Side-chain substitutions in a minibinder designed against a Cytophagales protein

The target, a carboxypeptidase regulatory-like domain-containing protein from Cytophagales, posed a problem of mixed chemistry. Its site lay mostly in loops, where methionine and aromatic rings sat among amides and charges of both signs, so a 72-residue helical binder had to cover nonpolar surface while accommodating polar groups.

Target sequence: MKHLFIPILVFFVISCKSMQAQKIEQGITGTVRWYEGNMMPGPDTKTNEGQAVEREIHIYELVTMQAAHREGELYKDVPSKLVTTIMTDRSGNFSVSLPPGRYSLFTKEEDGLFANTFDGEGNINPVTVKEGKVTEVKININYKAYY

Starting binder: DEKEKLKRALKDLIEKAKALKEKAKNPEYRKKIQKLIEEAEEMLKRGKYYDQRKLIDLLFEYYRLKKAVESE

Structure prediction before any mutation:
């Protein structure tokens, strides 16, 4: 009298397929690539394409360089509100639904948080989410790249 | 376009640093701001705005000096 178990299992498998096609209507989508360079001679170098990587992305309410605490190449203290965290997939892709607003994006590294972009007001890696829109970003982690 | 964004950020930093130097009363701050301007202008002249690490260091120095000048 245990034949009901098999149909239930098949039903759950069918329900999981929708996660692969999930699309967001409002928020942020993008990629993360890792760069570390060996020494490259000369002024003209061929571009290292970087590696697609799995990284934890920390999304804060917008924060300035003046307000955050950085030690070496990494941020140790970000005083704005942490809104959410997400993980990139094996191809370095991510998507996250967010309310409209302005955010600062960091990647979690072993010894702190990384961000390498800014605007003219000193906002760290700023991303604006508009109502009903998806903002695309490219994140390049390059603090271990050098000549 | 990433290259162009970094170039614009560097030019904007130079403009802001020059304005900050005019406001600074302490000669030591004026000297440090002048050094910052010279490093940023050299970076712009040689086309080293690709070096995001150096640009970020210059921006942090600018904000440190700005805070010091505002506390005069």
């Amino acid at each position: 009298m245990k034949h009901l178990f098999i149909p239930i299992l098949v039903f759950f498998v069918i329900s999981c397929k929708s996660m692969q096609a999930q699309k967001i209507e409002q928020g942020i989508t993008g990629t993360v690539r890792w760069y570390e360079g060996n020494m490259m001679p000369g002024p003209d170098t061929k571009t290292n394409e970087g590696q697609a990587v799995e990284r934890e992305i920390h999304i804060y309410e917008l924060v300035t360089m003046q307000a955050a605490h950085r030690e070496g190449e990494l941020y140790k203290d970000v005083p704005s509100k942490l809104v959410t965290t997400i993980m990139t997939d094996r191809s370095g892709n991510f998507s996250v639904s967010l309310p409209p607003g302005r955010y600062s994006l960091f990647t979690k590294e072993e010894d702190g948080l990384f961000a390498n972009t800014f605007d003219g007001e000193g906002n760290i890696n700023p991303v604006t989410v508009k109502e009903g829109k998806v903002t695309e970003v490219k994140i390049n982690i390059n603090y271990k790249a050098y000549y | 376009d990433e290259k162009e964004k970094l170039k614009r950020a560097l030019k904007d930093l130079i403009e802001k640093a020059k304005a900050l130097k005019e406001k600074a009363k302490n000669p030591e701050y004026r000297k440090k701001i002048q050094k910052l301007i010279e490093e940023a202008e050299e970076m712009l002249k040689r086309g080293k705005y690709y070096d995001q690490r150096k640009l970020i260091d210059l921006l942090f120095e600018y904000y440190r000096l700005k805070k010091a000048v505002e506390s005069e």

All structures and outcomes described here were computed from models of the interface, and none was measured. Each variant was made from the current lead, the best design up to that point, and compared with it. Substitutions always refer to the binder.

(1) L59A+F60H changed adjacent residues in helix 3 of the starting design, which had no reliable docking arrangement and thus no assignable contacts. In terms of predicted binding, the pair was a large improvement, and it became the current lead. A59 rested against target M65 and F118, while H60 lay against target M65, R70 and Y75 and hydrogen-bonded to Y75. Alanine may have let the helix approach closely, and histidine offered a compact ring with polar nitrogens, but their contributions were not separated.

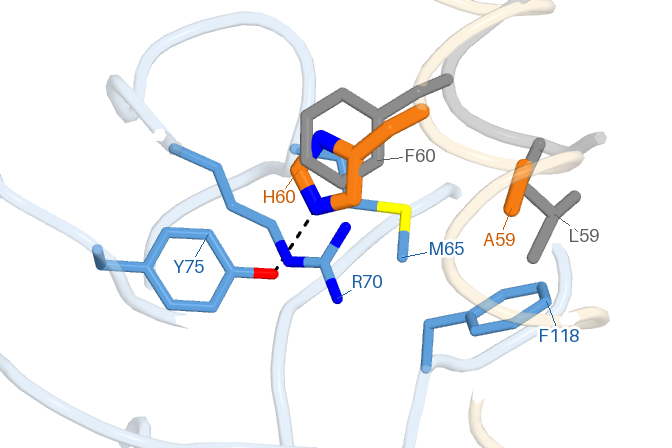
L59A+F60H beside target M65, R70, Y75 and F118, with old side chains in gray, new ones in orange and target residues in blue. In every panel, a dashed line is a polar contact in that particular model; the text goes by what most predictions agree on, which may be fewer bonds.

(2) H60Y+Y63A replaced that histidine and a helix 3 tyrosine that contacted target M65 and Q66 and hydrogen-bonded to the G122 backbone. The pair greatly weakened modelled binding. The variant could not be placed reliably on the target. Tyrosine may have been too long for position 60, and alanine could supply neither the ring nor the hydroxyl of Y63.

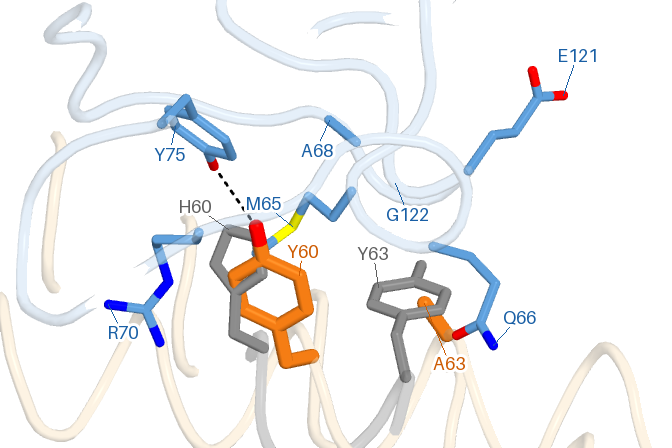
H60Y+Y63A with target M65, Q66, R70, Y75 and G122.

(3) Q52E+H60F altered a helix 3 glutamine that hydrogen-bonded to target N116 and N142, and returned position 60, the partner of target Y75, to phenylalanine. Compared with the current lead, it was predicted to reduce affinity sharply. No dependable binding mode emerged. Either substitution could have been responsible, since glutamate added charge and lacked the amide's donor group, while phenylalanine could not keep the hydrogen bond to Y75.

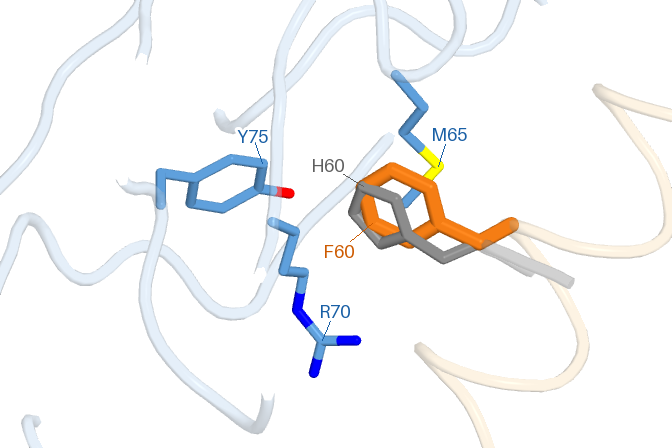
H60F with target M65, R70 and Y75.

(4) A59F+Y63R changed the alanine facing target M65 and F118 and the tyrosine spanning target M65, Q66 and G122. With this pair, the models suggested, the binder might well bind far less avidly. Its position on the target became uncertain. Phenylalanine probably crowded a space suited to a methyl group, and flexible, charged arginine may have been a poor replacement for a ring beside methionine.

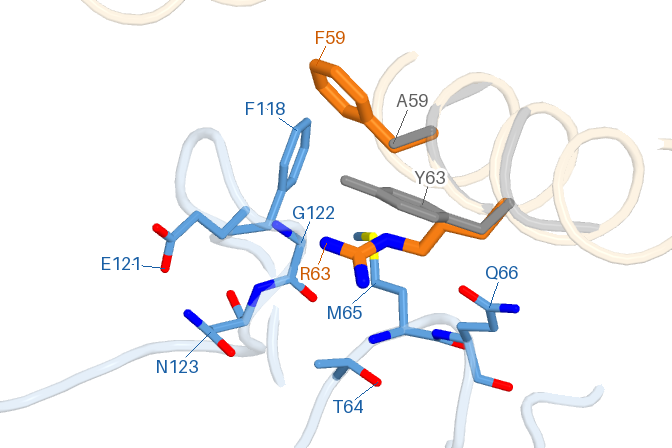
A59F+Y63R, overlaid on the current lead's pose, with target M65, Q66, F118 and G122.

(5) L6Q+I56Y combined a helix 1 position that had no persistent target contact with a helix 3 isoleucine touching target M65 and N116. For predicted binding, it was a major advance and became the current lead, retaining L59A+F60H. Y56 kept the isoleucine's contacts, extended to target R70, Y75, A115, T117 and F118, and hydrogen-bonded to Y75. Q6 stayed off the interface. The larger, polar-tipped ring was therefore the likelier source of the gain, although it was not tested alone.

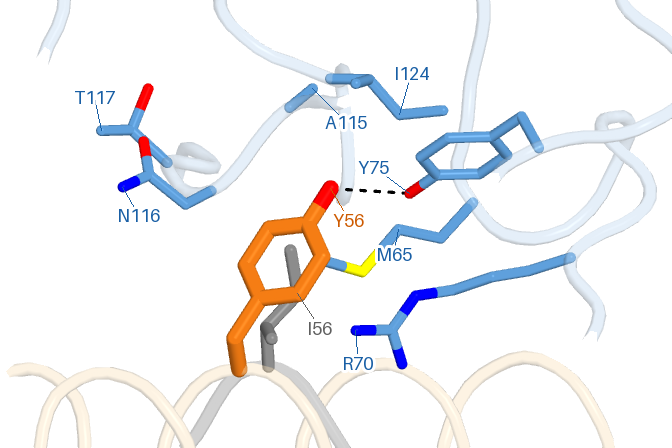
I56Y with target M65, R70, Y75, A115, N116 and T117.

(6) D57E+A59S lengthened a helix 3 aspartate that formed a salt bridge with target R70 near the like-charged E73, and added a hydroxyl to the alanine against target M65 and F118. The substitutions severely weakened predicted binding. Both residues kept their partners, and binder Q52 even gained contact with target Y147, so the contacts did not explain the loss. Serine may have been too polar for its surroundings, or glutamate awkwardly long.

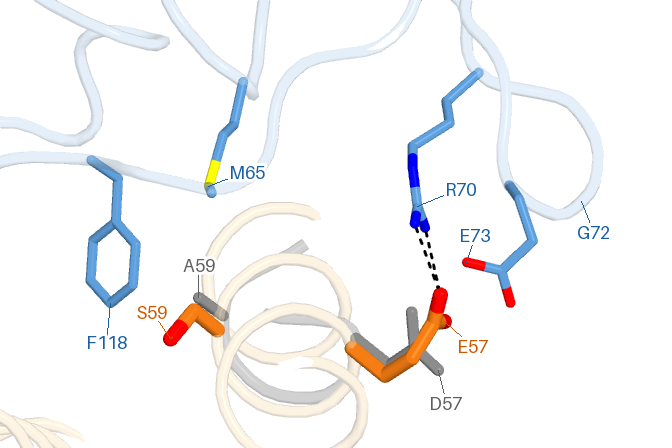
D57E+A59S with target M65, R70, E73 and F118.

(7) R53Q+K67A removed positive charges from helix 3. R53 had formed a salt bridge with target E73, lain along N142, Y143 and Y147, and hydrogen-bonded to the backbone of Y143 and A145, while K67 had touched target Q66. Affinity was predicted to fall relative to the current lead. Q53 retained only a contact with E73. A67 still touched Q66, but binder E70 lost its hydrogen bond to that residue. A new hydrogen bond from binder Q52 to the target N116 backbone apparently did not compensate.

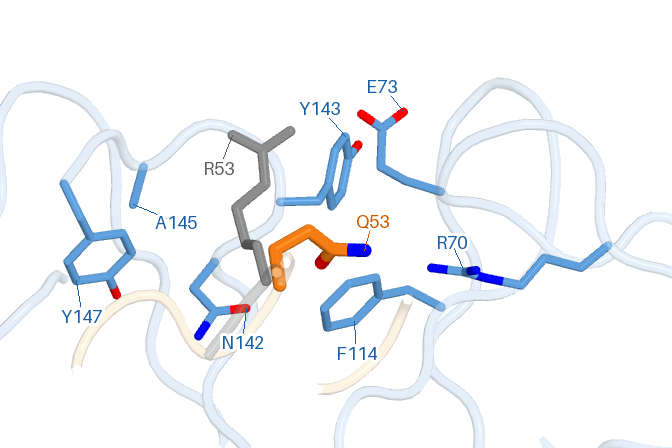
R53Q with target E73, N142, Y143, A145 and Y147.

(8) N26D+R53Q changed a loop residue with no regular target contact, together with the arginine linking target E73 to the Y143 region. The modelled binder might well bind less avidly. D26 remained away from the target, and Q53 only grazed E73, N142, Y143 and their surroundings. Glutamine probably lacked the reach and charge to take over from arginine.

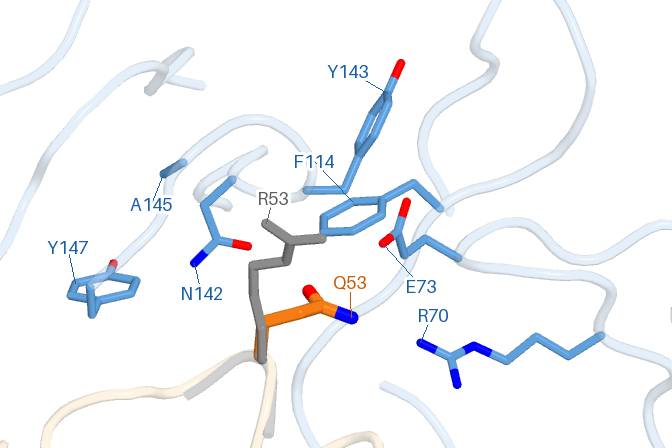
R53Q with target R70, E73, F114, N142 and Y143.

(9) R46N+R53Q replaced a helix 2 arginine outside the interface and the arginine paired with target E73. In terms of computed binding, it was a step backward. N46 made no lasting contact, and Q53 again merely brushed the target. Binder D57 no longer lay close to target E73, but any relief of repulsion seemed insufficient to offset the lost salt bridge and backbone hydrogen bonds.

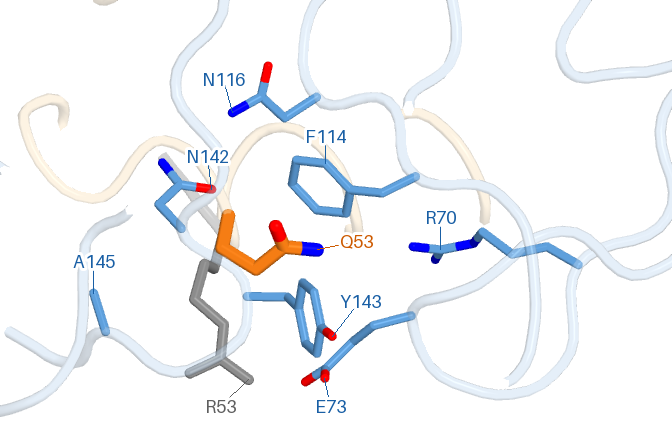
R53Q with target R70, E73, N116, N142 and Y143.

(10) D1S+R53Q altered the binder's N-terminal residue, which had no stable target contact, along with R53, the partner of target E73, Y143 and A145. The pair weakened binding in the models. S1 stayed clear of the target, and Q53 made only glancing contacts. The same decline with different accompanying substitutions pointed to the loss of R53 as the common cause.

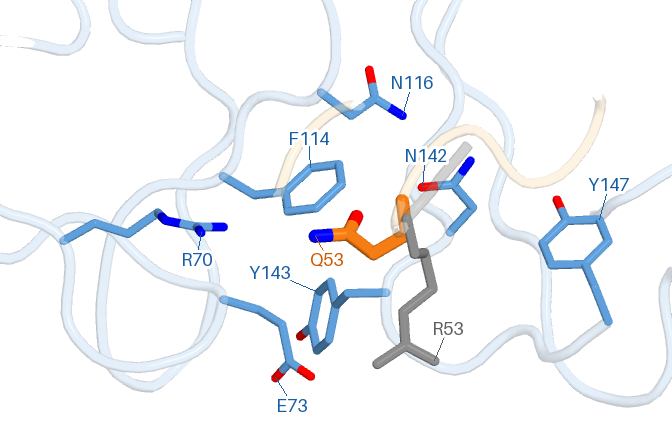
R53Q with target E73, N116, N142, Y143 and Y147.

(11) D12A+D51N neutralized a helix 1 aspartate with no consistent target contact and a loop aspartate lying against target Y147. Compared with the current lead, it was expected to reduce affinity. N51 preserved the Y147 contact and A12 made none, leaving the decline unexplained by contacts.

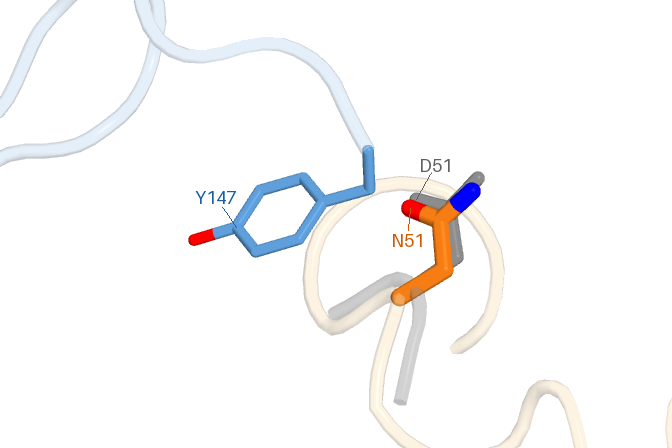
D51N with target Y147.

(12) L55S+H60V shrank a helix 3 leucine resting on target F118 and the histidine contacting target M65, R70 and Y75. According to the prediction, the binder might well bind much less avidly. S55 scarcely reached F118, and V60 kept M65 and R70 but lost Y75 and its hydrogen bond. Binder R64 gained a hydrogen bond to the target R70 backbone, while binder Q52 lost its bond to target N142. Reduced nonpolar coverage and the missing link to Y75 probably both contributed.

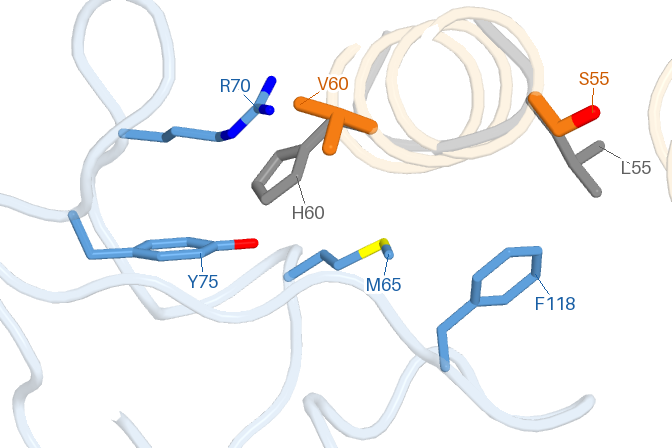
L55S+H60V with target M65, R70, Y75 and F118.

(13) D1S+D51N changed the noncontacting N-terminal aspartate and the aspartate beside target Y147. For predicted binding, it was neither a clear gain nor a clear loss, and the current lead was kept. N51 still touched Y147, and S1 remained off the interface. The charge at position 51 thus appeared dispensable, which suggested that D12A had caused the decline in variant 11 by some indirect route.

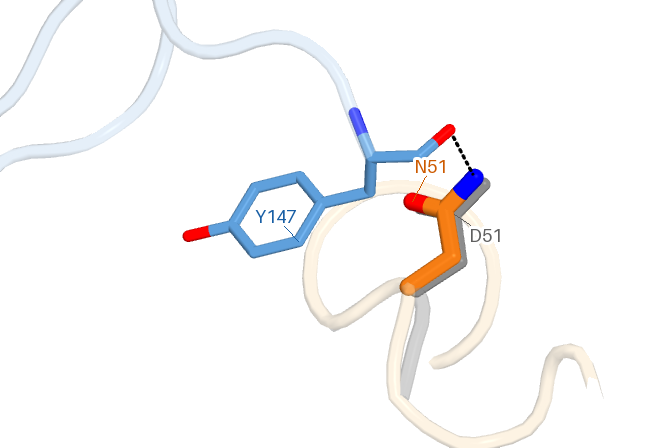
D51N beside target Y147.

(14) D51N+R53Q altered the residue against target Y147 and the arginine bridging to target E73. The pair weakened computed binding. N51 held its contact, but Q53 only skimmed the surface. Binder Y50 also lost target P41, and binder Q52 exchanged its hydrogen bond to target N142 for one to the N116 backbone. Given variant 13, R53Q was the likelier cause.

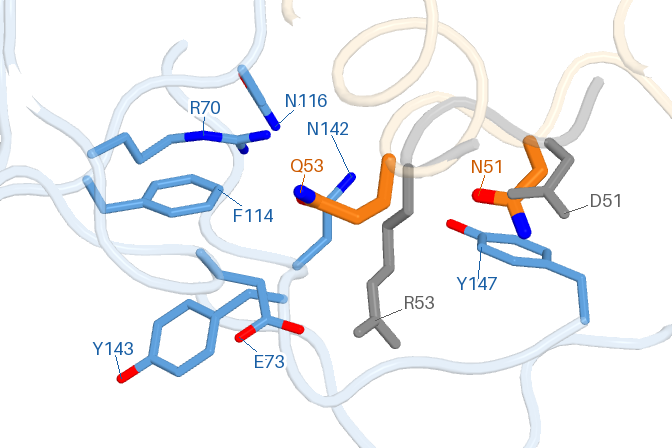
D51N+R53Q with target E73, N116, N142, Y143 and Y147.

(15) K16Y+L55Y put tyrosines in place of a helix 1 lysine that hydrogen-bonded to the target G120 backbone and the leucine on target F118. Affinity was predicted to drop steeply relative to the current lead. The models no longer settled on a credible complex. The rigid rings may have fitted poorly, and position 16 lost an amino group well suited to a backbone carbonyl.

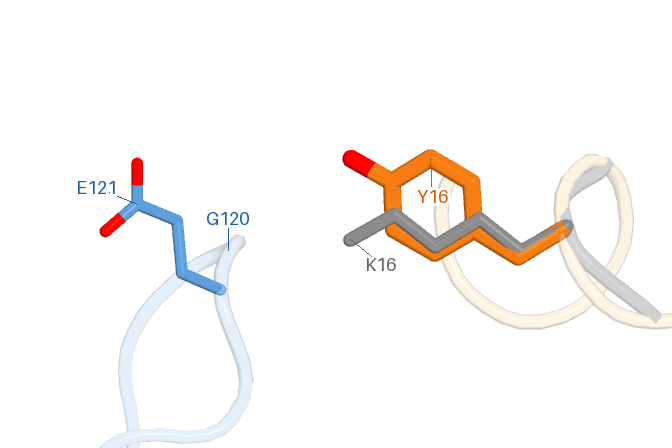
K16Y, overlaid on the current lead's pose, with target G120 and E121.

(16) D51F+Q52F replaced the aspartate against target Y147 and the glutamine hydrogen-bonded to target N142. With this pair, the modelled binder might well bind less avidly. F51 made no sustained contact, and F52 only grazed N142 and Y147. Binder Y50 lost target P41, and binder R53 lost its packing against target N142 and Y147. The bulky rings seemingly disturbed their neighbors without finding a nonpolar surface to cover.

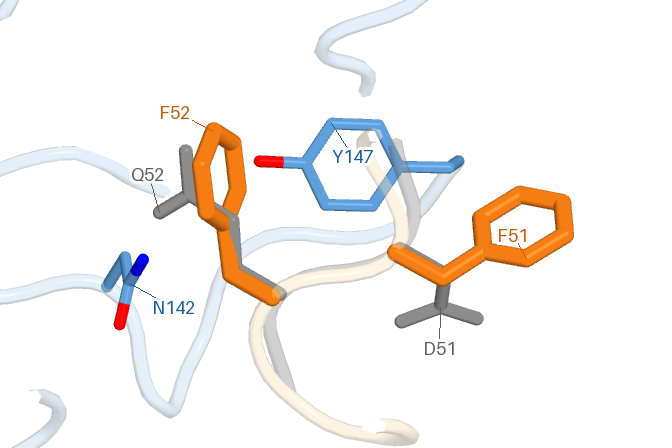
D51F+Q52F with target N142 and Y147.

The best design overall was variant 5, carrying L6Q+I56Y+L59A+F60H. It had a confidently modelled interface and was predicted to bind far better than the starting design.

Final binder: DEKEKQKRALKDLIEKAKALKEKAKNPEYRKKIQKLIEEAEEMLKRGKYYDQRKLYDLAHEYYRLKKAVESE

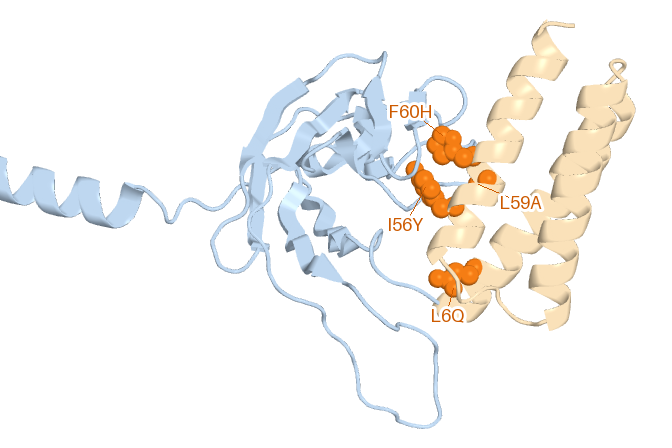
The final complex, with the target in pale blue, the binder in pale orange and side chains that differ from the start as orange spheres.

The predictions favored an interface carried mainly by helix 3. At its center, binder Y56 and H60 supplied polar rings that covered target M65 and R70 and hydrogen-bonded to Y75. Position 59 suited a small nonpolar side chain against target M65 and F118, position 55 a leucine on F118, and position 63 a tyrosine reaching the target G122 backbone. Around this core, the models favored a long, positive arginine at 53 for target E73 and the Y143 and A145 backbone, aspartate at 57 for target R70, glutamine at 52 for target N142, and lysine at 16 for the target G120 backbone. Position 51 tolerated aspartate or asparagine.

The most consistent thing to avoid was glutamine in place of R53. The predictions also disfavored variants with phenylalanine, tyrosine or valine at 60, bulk or polarity at 59, serine at 55, no ring at 63, or new aromatic rings at 16, 51, 52 and 55. Because all substitutions were made in pairs, these individual preferences remained inferences.